# Side-chain changes in a nanobody designed against acylphosphatase

A lone arginine projects from a helix at a site otherwise built of strands and loops on the target, an acylphosphatase from Campylobacterales. Nothing was measured experimentally; all structures and binding outcomes here were computed.

Target sequence: MKRYRCIVKGVVQGVWYRKHVAEAAEAAGFLGYVQNLPDGSVEAVADMEAERLEEFEKILKKGSPLSQVESIVCEEVPYDTPFHDFRIVR

Starting nanobody (VHH): EVQLVESGGGVVQPGGSLRLSCAASGSISSSNTMAWYRQAPGKQRELVALINVRYLTVSADSVKGRFTISRVNAKDTVYLQMNSLRPEDTALYYCYMLLWYGGREYTYWGQGTLVTVSS

Here is the predicted structure of the unmutated complex.
């Protein structure tokens, strides 16, 4: 079990991106959060086995019907307090 | 404290053009997403066009090639150039902005400006 922090750039704020990602991530059994950042990007943090990272990235790339994802950069970060759901952080 | 003020609505014949504008007033730290939504009678409010902080845009399929969104960051202002207007474009058009103030995000809506396209 590892924690990944992904930064998503593109048209990803104001287009229901976080809502769609959170719903898809929860349905797939991921635990973590999504959050808008002031620079217009979205931060997505989730716990998973390393082999599931590609699946998580596909959720982030699909996003919402109106979103346009330009890039996703994920990195492993230190594991911390466990997540218990997948939520939108504001 | 922040208010969005729309202008540019009116009555126009099919095939005509209008330019909507919307400016944010008040103190803001930064602007991020600006957009135009519309609501026709008996319908849900829908996105028309959106422009992000890096000038990337999204438009509804129904308006592609006809409507162009743009922004001027120095004025905290967003525009919608509407060309080749059709009766189905008749709606109340709302300005939307996602703004940051004091490290928090806030969503603001304008009061709306009416666009009527009729023969």
């Amino acid at each position: 079990m590892k924690r990944y922090r992904c930064i998503v750039k593109g048209v990803v704020q104001g287009v229901w991106y976080r809502k769609h990602v959170a719903e898809a991530a929860e349905a797939a059994g991921f635990l973590g959060y999504v959050q808008n950042l002031p620079d217009g990007s979205v931060e997505a943090v989730a716990d998973m086995e390393a082999e599931r990272l590609e699946e998580f990235e596909k959720i982030l790339k699909k996003g919402s019907p109106l979103s346009q994802v330009e890039s996703i950069v994920c990195e492993e970060v230190p594991y911390d307090t466990p997540f218990h759901d997948f939520r939108i952080v504001r | 404290e922040v208010q969005l003020v729309e202008s540019g609505g009116g009555v126009v014949q099919p095939g005509g053009s209008l330019r909507l504008s919307c400016a944010a007033s008040g103190s803001i730290s930064s602007s991020n997403t600006m957009a135009w939504y519309r609501q026709a009678p008996g319908k849900q409010r829908e996105l028309v066009a959106l422009i992000n902080v890096r000038y990337l845009t999204v438009s509804a399929d129904s308006v592609k090639g006809r409507f162009t969104i743009s922004r001027v960051n120095a004025k905290d202002t967003v525009y919608l150039q509407m060309n080749s207007l059709r009766p189905e474009d008749t709606a109340l058009y709302y300005c939307y902005m996602l703004l940051w103030y004091g490290g928090r995000e806030y969503t603001y809506w304008g009061q709306g400006t009416l666009v009527t396209v009729s023969s």

Residues were numbered sequentially along each chain, without an antibody numbering scheme. In each trial, a script made changes to the parent, the best nanobody up to that point.

## 1. L50A and N52Y

In CDR2, L50A shortened a leucine resting on target Gly14 and Val15, and N52Y replaced an asparagine hydrogen-bonded to the target Gly10 backbone. The variant underperformed in silico and could not be placed reliably. Lost nonpolar contact or crowding by the tyrosine may have been responsible.

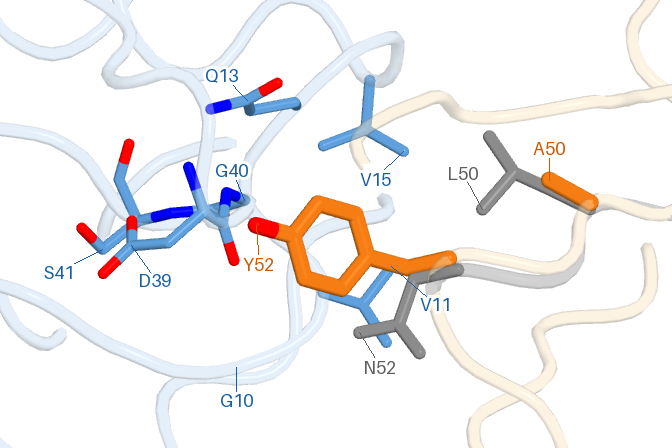
N52Y and L50A are overlaid on the parent's pose (old side chains gray, new orange), with target Gly10, Val11, Gln13 and Val15 in blue. Dashes in these pictures mark polar contacts in a single prediction; only those that persist from model to model count as bonds in the text.

## 2. N32K, L56T and L98M

N32K and L98M altered residues that met target Gln13, through a hydrogen bond and packing respectively, while L56T replaced a leucine against target Gly10 and Glu70. The combination came out behind in the prediction. Its binding geometry was uncertain, possibly because the fit around Gln13 had been disturbed.

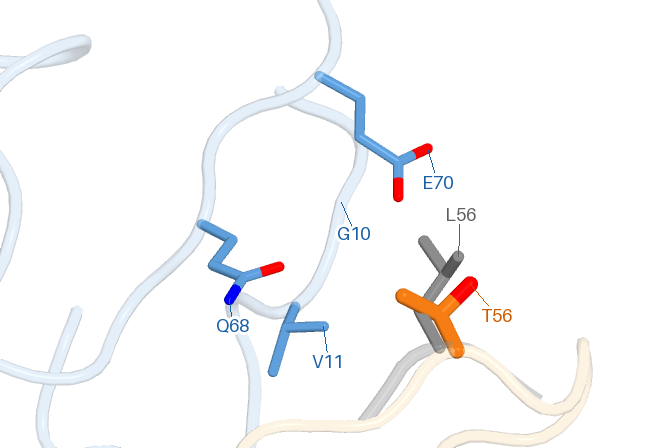
L56T is shown with target Gly10, Val11, Gln68 and Glu70.

## 3. N52E, R54Y and Y96K

N52E replaced the asparagine bonded to the target Gly10 backbone; R54Y and Y96K changed residues that grazed target Gly10 and Gly14, respectively. The starting design outperformed this variant in silico. No dependable pose emerged, perhaps because new charges were costly to bury beside an uncharged stretch of the target.

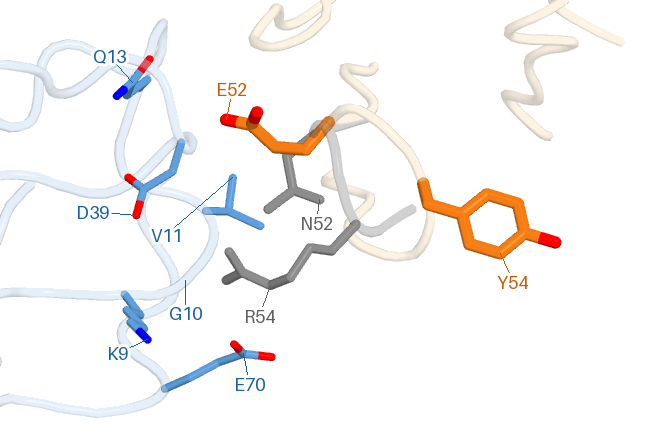
R54Y and N52E are overlaid on the parent's pose near target Gly10, Val11, Asp39 and Glu70.

## 4. S31Y and T57N

S31Y enlarged a CDR1 serine with no lasting target contact, and T57N replaced a CDR2 threonine that brushed target Gln68. The pair came out ahead in the prediction and was carried forward. Binder Tyr31 lay against target Asp39 and Gly40, while binder Asn57 only skimmed target Val11. A ring can lie closely over glycine's exposed backbone, making the tyrosine the likelier contributor, although neither change was tested alone.

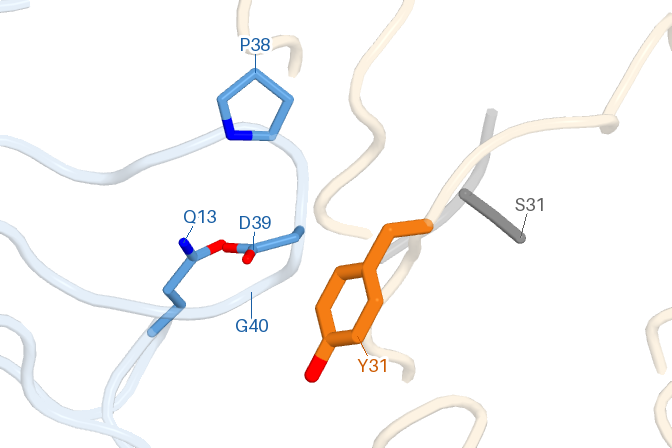
S31Y is shown with target Gln13, Pro38, Asp39 and Gly40.

## 5. L56H and S59G

L56H replaced a leucine now only lightly touching target Val11 and Glu70, and S59G removed a side chain grazing target Leu66. The variant fell far behind in the prediction, with no trustworthy placement. A polar ring beside valine, or a looser CDR2 backbone, could have contributed.

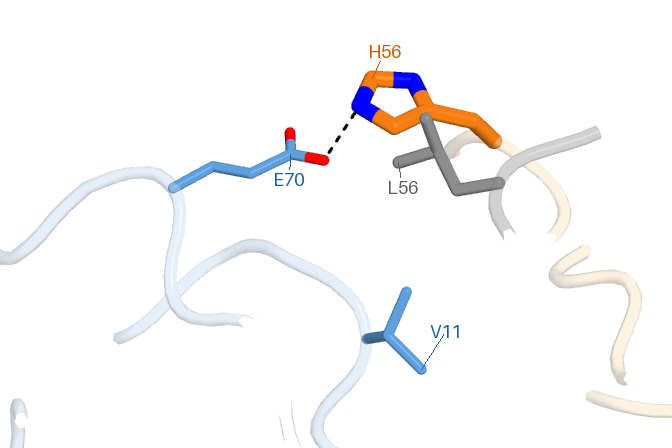
L56H is shown with target Val11 and Glu70.

## 6. L56F and N57L

L56F and N57L put hydrophobic replacements at CDR2 positions that skimmed target Val11, the first also reaching Glu70. This design underperformed by a wide margin in silico. Its contacts could not be assigned, but the result suggested that this edge of the interface did not readily accept added bulk.

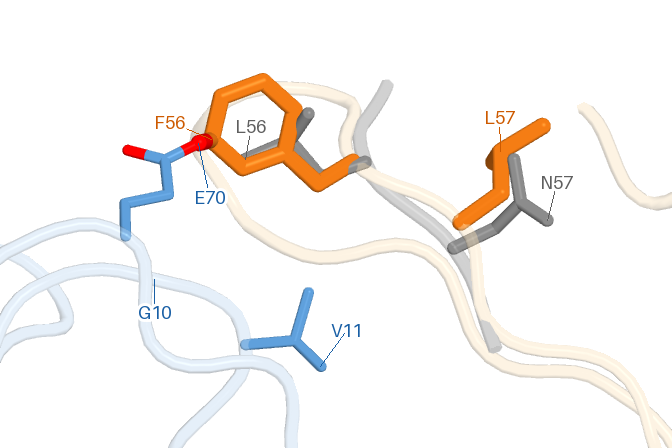
L56F and N57L are shown with target Gly10, Val11 and Glu70.

## 7. N52H and N57D

N52H and N57D replaced asparagines in marginal contact with target Val11 and, for the first, Gly10. The parent remained far ahead in the prediction. The variant's pose was unresolved; a larger ring or a carboxylate may have fitted poorly along this nonpolar part of the strand.

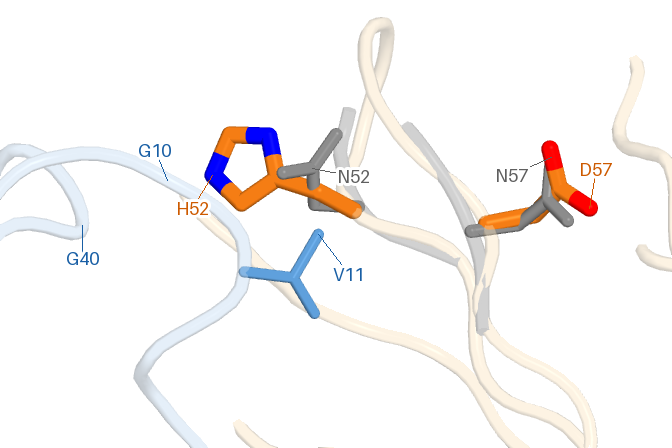
N52H and N57D are overlaid on the parent's pose near target Gly10, Val11 and Gly40.

## 8. S59T and E105R

S59T added a methyl group to the serine grazing target Leu66. E105R reversed the charge of a CDR3 glutamate that formed salt bridges with target Arg18 and Arg90 and a hydrogen bond to Asn36. The variant underperformed heavily in silico and had no reliable pose. Repulsion between arginines was a plausible cause, though S59T could not be excluded.

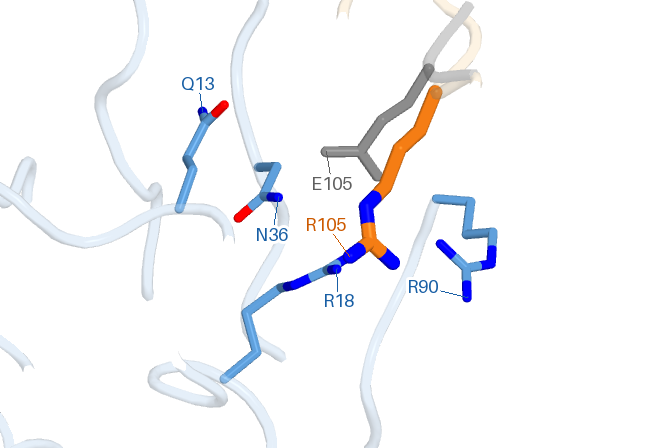
E105R is overlaid on the parent's pose near target Gln13, Arg18, Asn36 and Arg90.

## 9. T33V, W100Y and G103W

T33V changed a CDR1 residue brushing target Gln13. In CDR3, W100Y replaced a tryptophan that hydrogen-bonded to target Gln13 and covered Asn36, Leu37 and Pro38, while G103W replaced a glycine lacking stable contacts. The design outperformed the parent in silico and succeeded it.

Binder Tyr100 kept the hydrogen bond, and both it and Trp103 rested on target Leu37 and Pro38; binder Val33 remained peripheral. Aromatic cover over this nonpolar patch probably outweighed the packing lost between binder Leu98 and target Gln13, and between binder Glu105 and target Asn36. The individual changes were not separated.

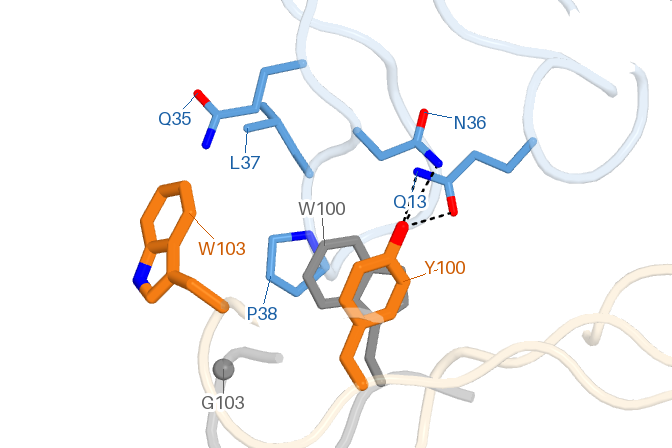
W100Y and G103W are shown with target Gln13, Asn36, Leu37 and Pro38.

## 10. G102S and E105D

G102S replaced a glycine grazing target Pro38, and E105D shortened the glutamate bonded to target Arg18 and Asn36. The pair came out far behind in the prediction, leaving the complex poorly defined. Aspartate kept the charge but may have lacked the reach; alternatively, serine may have strained CDR3.

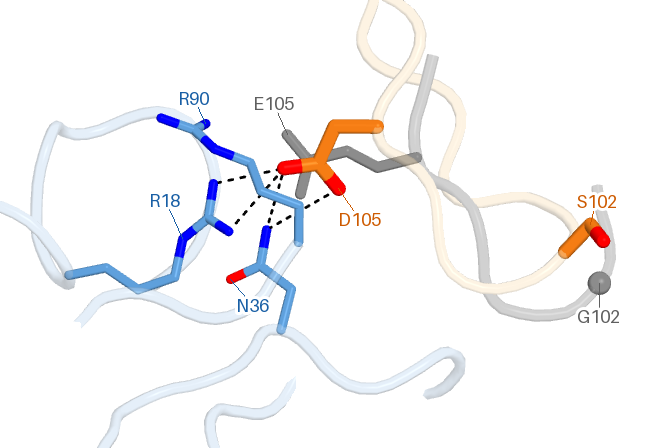
E105D and G102S are shown with target Arg18, Asn36 and Arg90.

## 11. I28V and L56G

I28V trimmed a CDR1 residue with no persistent contact, and L56G removed the side chain skimming target Val11 and Glu70. The variant underperformed in silico. Binder Asn32 gained hydrogen bonds to target Gln13 and the Pro38 backbone, and binder Val33 settled against Gln13. However, binder Tyr31 left target Asp39 and Gly40, and framework Leu47 left target Trp16, suggesting that the new contacts did not repay the lost packing.

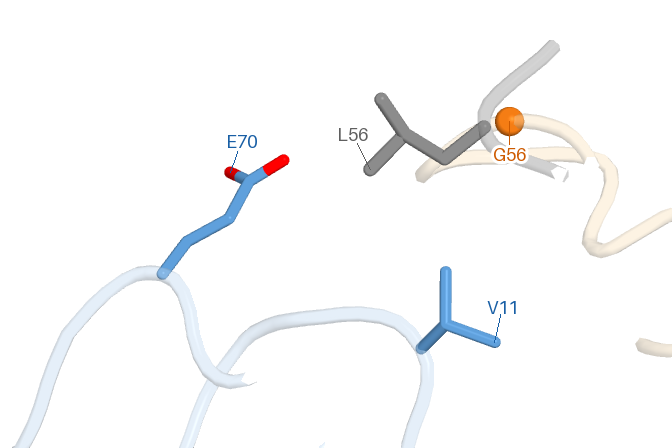
L56G is shown with target Val11 and Glu70.

## 12. L50Y, V58F and L98Q

L50Y enlarged the leucine seated on target Gly14 and Val15, and V58F the valine on target Val11 and Gln68. L98Q placed an amide where leucine had brushed target Gln13 and Gly14. The prediction put this design far behind, without a credible pose. The rings may have overfilled spaces already fitted by aliphatic side chains.

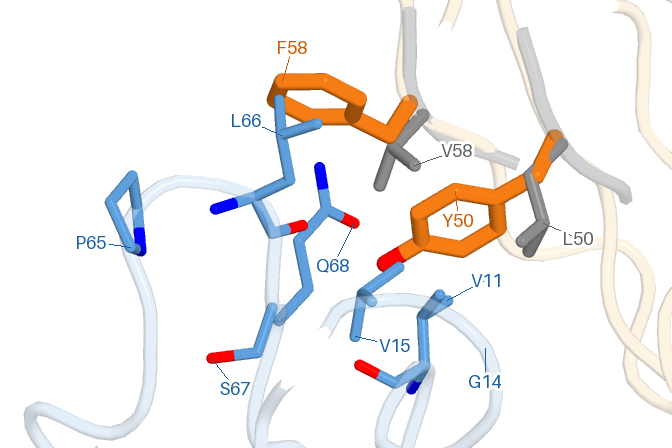
L50Y and V58F are overlaid on the parent's pose near target Val11, Gly14, Val15, Leu66 and Gln68.

## 13. L56G and L99G

L56G again removed the leucine grazing target Val11 and Glu70, this time alongside L99G at a CDR3 position without steady contacts. The variant came out behind in the prediction. Binder Asn32 and Tyr37 bonded to the backbone of target Pro38 and Gly14, respectively, and binder Val33 met target Gln13. As in trial 11, binder Tyr31 and Leu47 lost their packing, which may have been the greater cost.

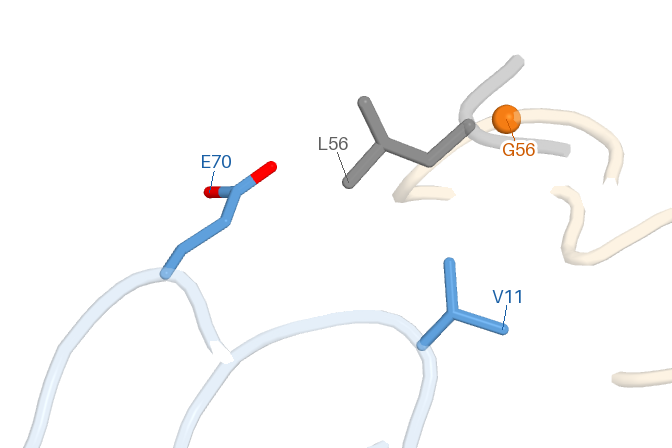
L56G is shown beside target Val11 and Glu70.

## 14. S29P, V53S and L99G

S29P, V53S and L99G changed one residue in each CDR, none in sustained contact with the target. This variant outperformed the parent in silico, and all three changes were kept. The new residues also stayed off the target, although binder Leu56 now pressed against target Gly10. The contacts explained little; altered loop conformations were one possibility.

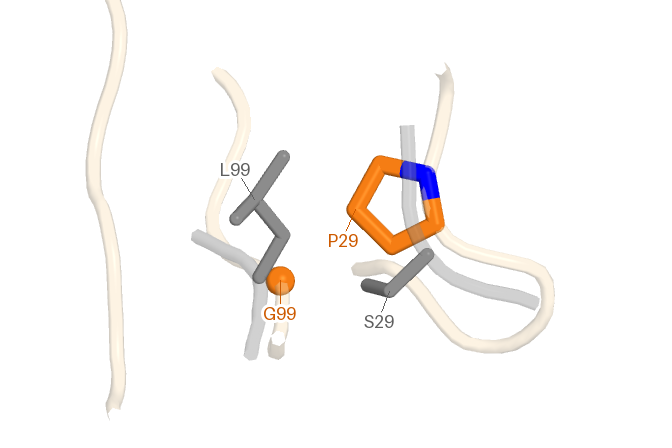
S29P and L99G are shown, with no target residue close enough to draw.

## 15. L56H, N57R and Y100S

L56H replaced the leucine against target Gly10 and Glu70, and N57R an asparagine skimming target Val11 and Gln68. Y100S removed a tyrosine that hydrogen-bonded to target Gln13 and Asn36 and lay against Gln13 and Pro38. The design greatly underperformed in silico.

Binder Ser100 retained only the Pro38 contact, and the salt bridge from binder Arg54 to target Glu70 disappeared. Binder His56 met target Val11, Arg57 grazed target Gln68, and binder Val33 and Leu98 closed on target Gln13. Serine was probably too short to preserve the hydrogen bonds, though the CDR2 changes may have shared the cost.

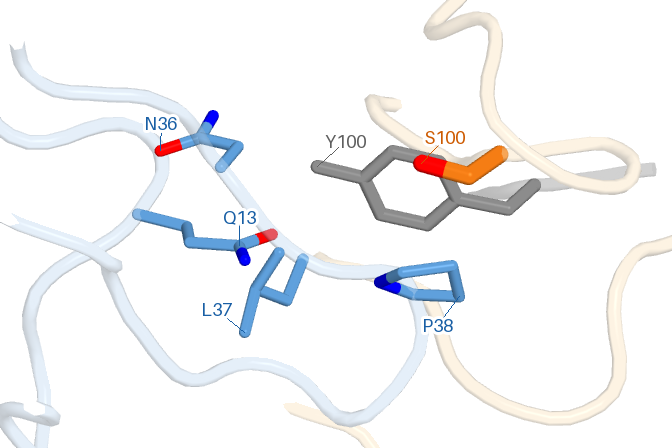
Y100S is shown with target Gln13, Asn36, Leu37 and Pro38.

## 16. Y55G and L56G

Y55G removed a CDR2 ring with no regular target contact, and L56G the leucine resting on target Gly10 and Glu70. The variant came out ahead in the prediction and became the parent. Binder Gly56 merely brushed target Val11, and binder Arg54 lost its salt bridge to Glu70, so these contacts did not explain the gain. Since L56G had accompanied losses in trials 11 and 13, context probably mattered; adjacent glycines may have relaxed the loop.

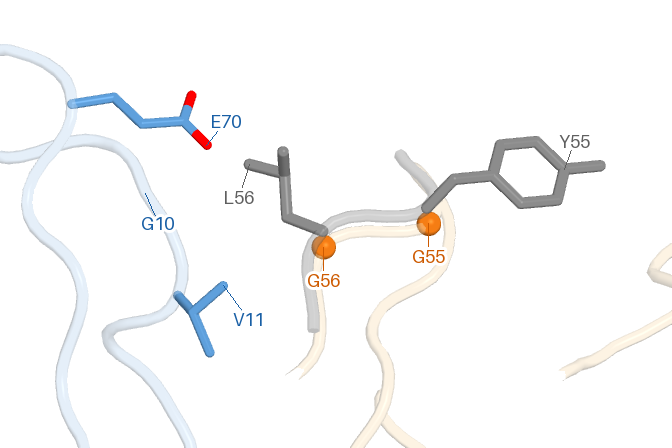
L56G and Y55G are shown with target Gly10, Val11 and Glu70.

## 17. V33L, L98I and E105W

V33L and L98I reshaped residues lightly touching target Gln13, the latter also Gly14, while E105W replaced the glutamate paired with target Arg18 and Asn36. The parent far outperformed this variant in silico. No convincing complex was obtained, consistent with loss of the salt bridge, although that change was not isolated.

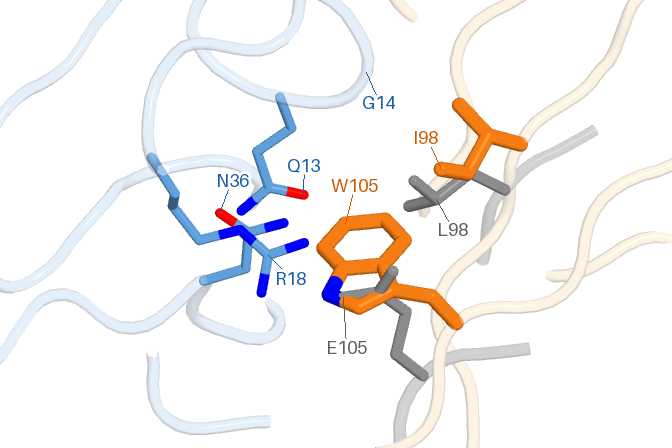
E105W and L98I are shown with target Gln13, Gly14, Arg18 and Asn36.

## The final design and the target's preferences

The best design came from trial 16 and stood far ahead of the start in the prediction. It carried S29P, S31Y, T33V, V53S, Y55G, L56G, T57N, L99G, W100Y and G103W.

Final sequence: EVQLVESGGGVVQPGGSLRLSCAASGSIPSYNVMAWYRQAPGKQRELVALINSRGGNVSADSVKGRFTISRVNAKDTVYLQMNSLRPEDTALYYCYMLGYYGWREYTYWGQGTLVTVSS

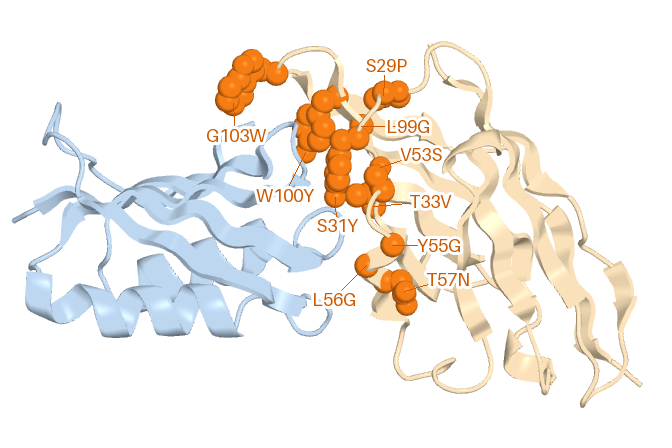
The final complex is shown with the target pale blue, the binder pale orange and side chains that differ from the start as orange spheres.

In this confidently modelled interface, the predictions favored aromatic residues along the target's Leu37 to Gly40 segment. Binder Tyr100 and Trp103 covered Leu37 and Pro38, with the tyrosine also hydrogen-bonding to target Gln13 and Asn36. Binder Tyr31 lay over Asp39 and Gly40, and binder Arg54 bonded to the Asp39 backbone. Glutamate was favored at binder position 105, reaching target Arg18 and Asn36. Aliphatic binder residues carried the rest: Leu47 on target Trp16, Leu50 on target Gly14 and Val15, and Val58 on target Val11, Leu66 and Gln68.

The predictions disfavored designs that replaced binder Glu105 or Asn52, shrank Tyr100, resized Leu50, or put rings at positions 56 or 58. Glycine at binder position 56 was favored only in the design that also had Gly55. Because every trial combined changes, these preferences for single positions remained inferences.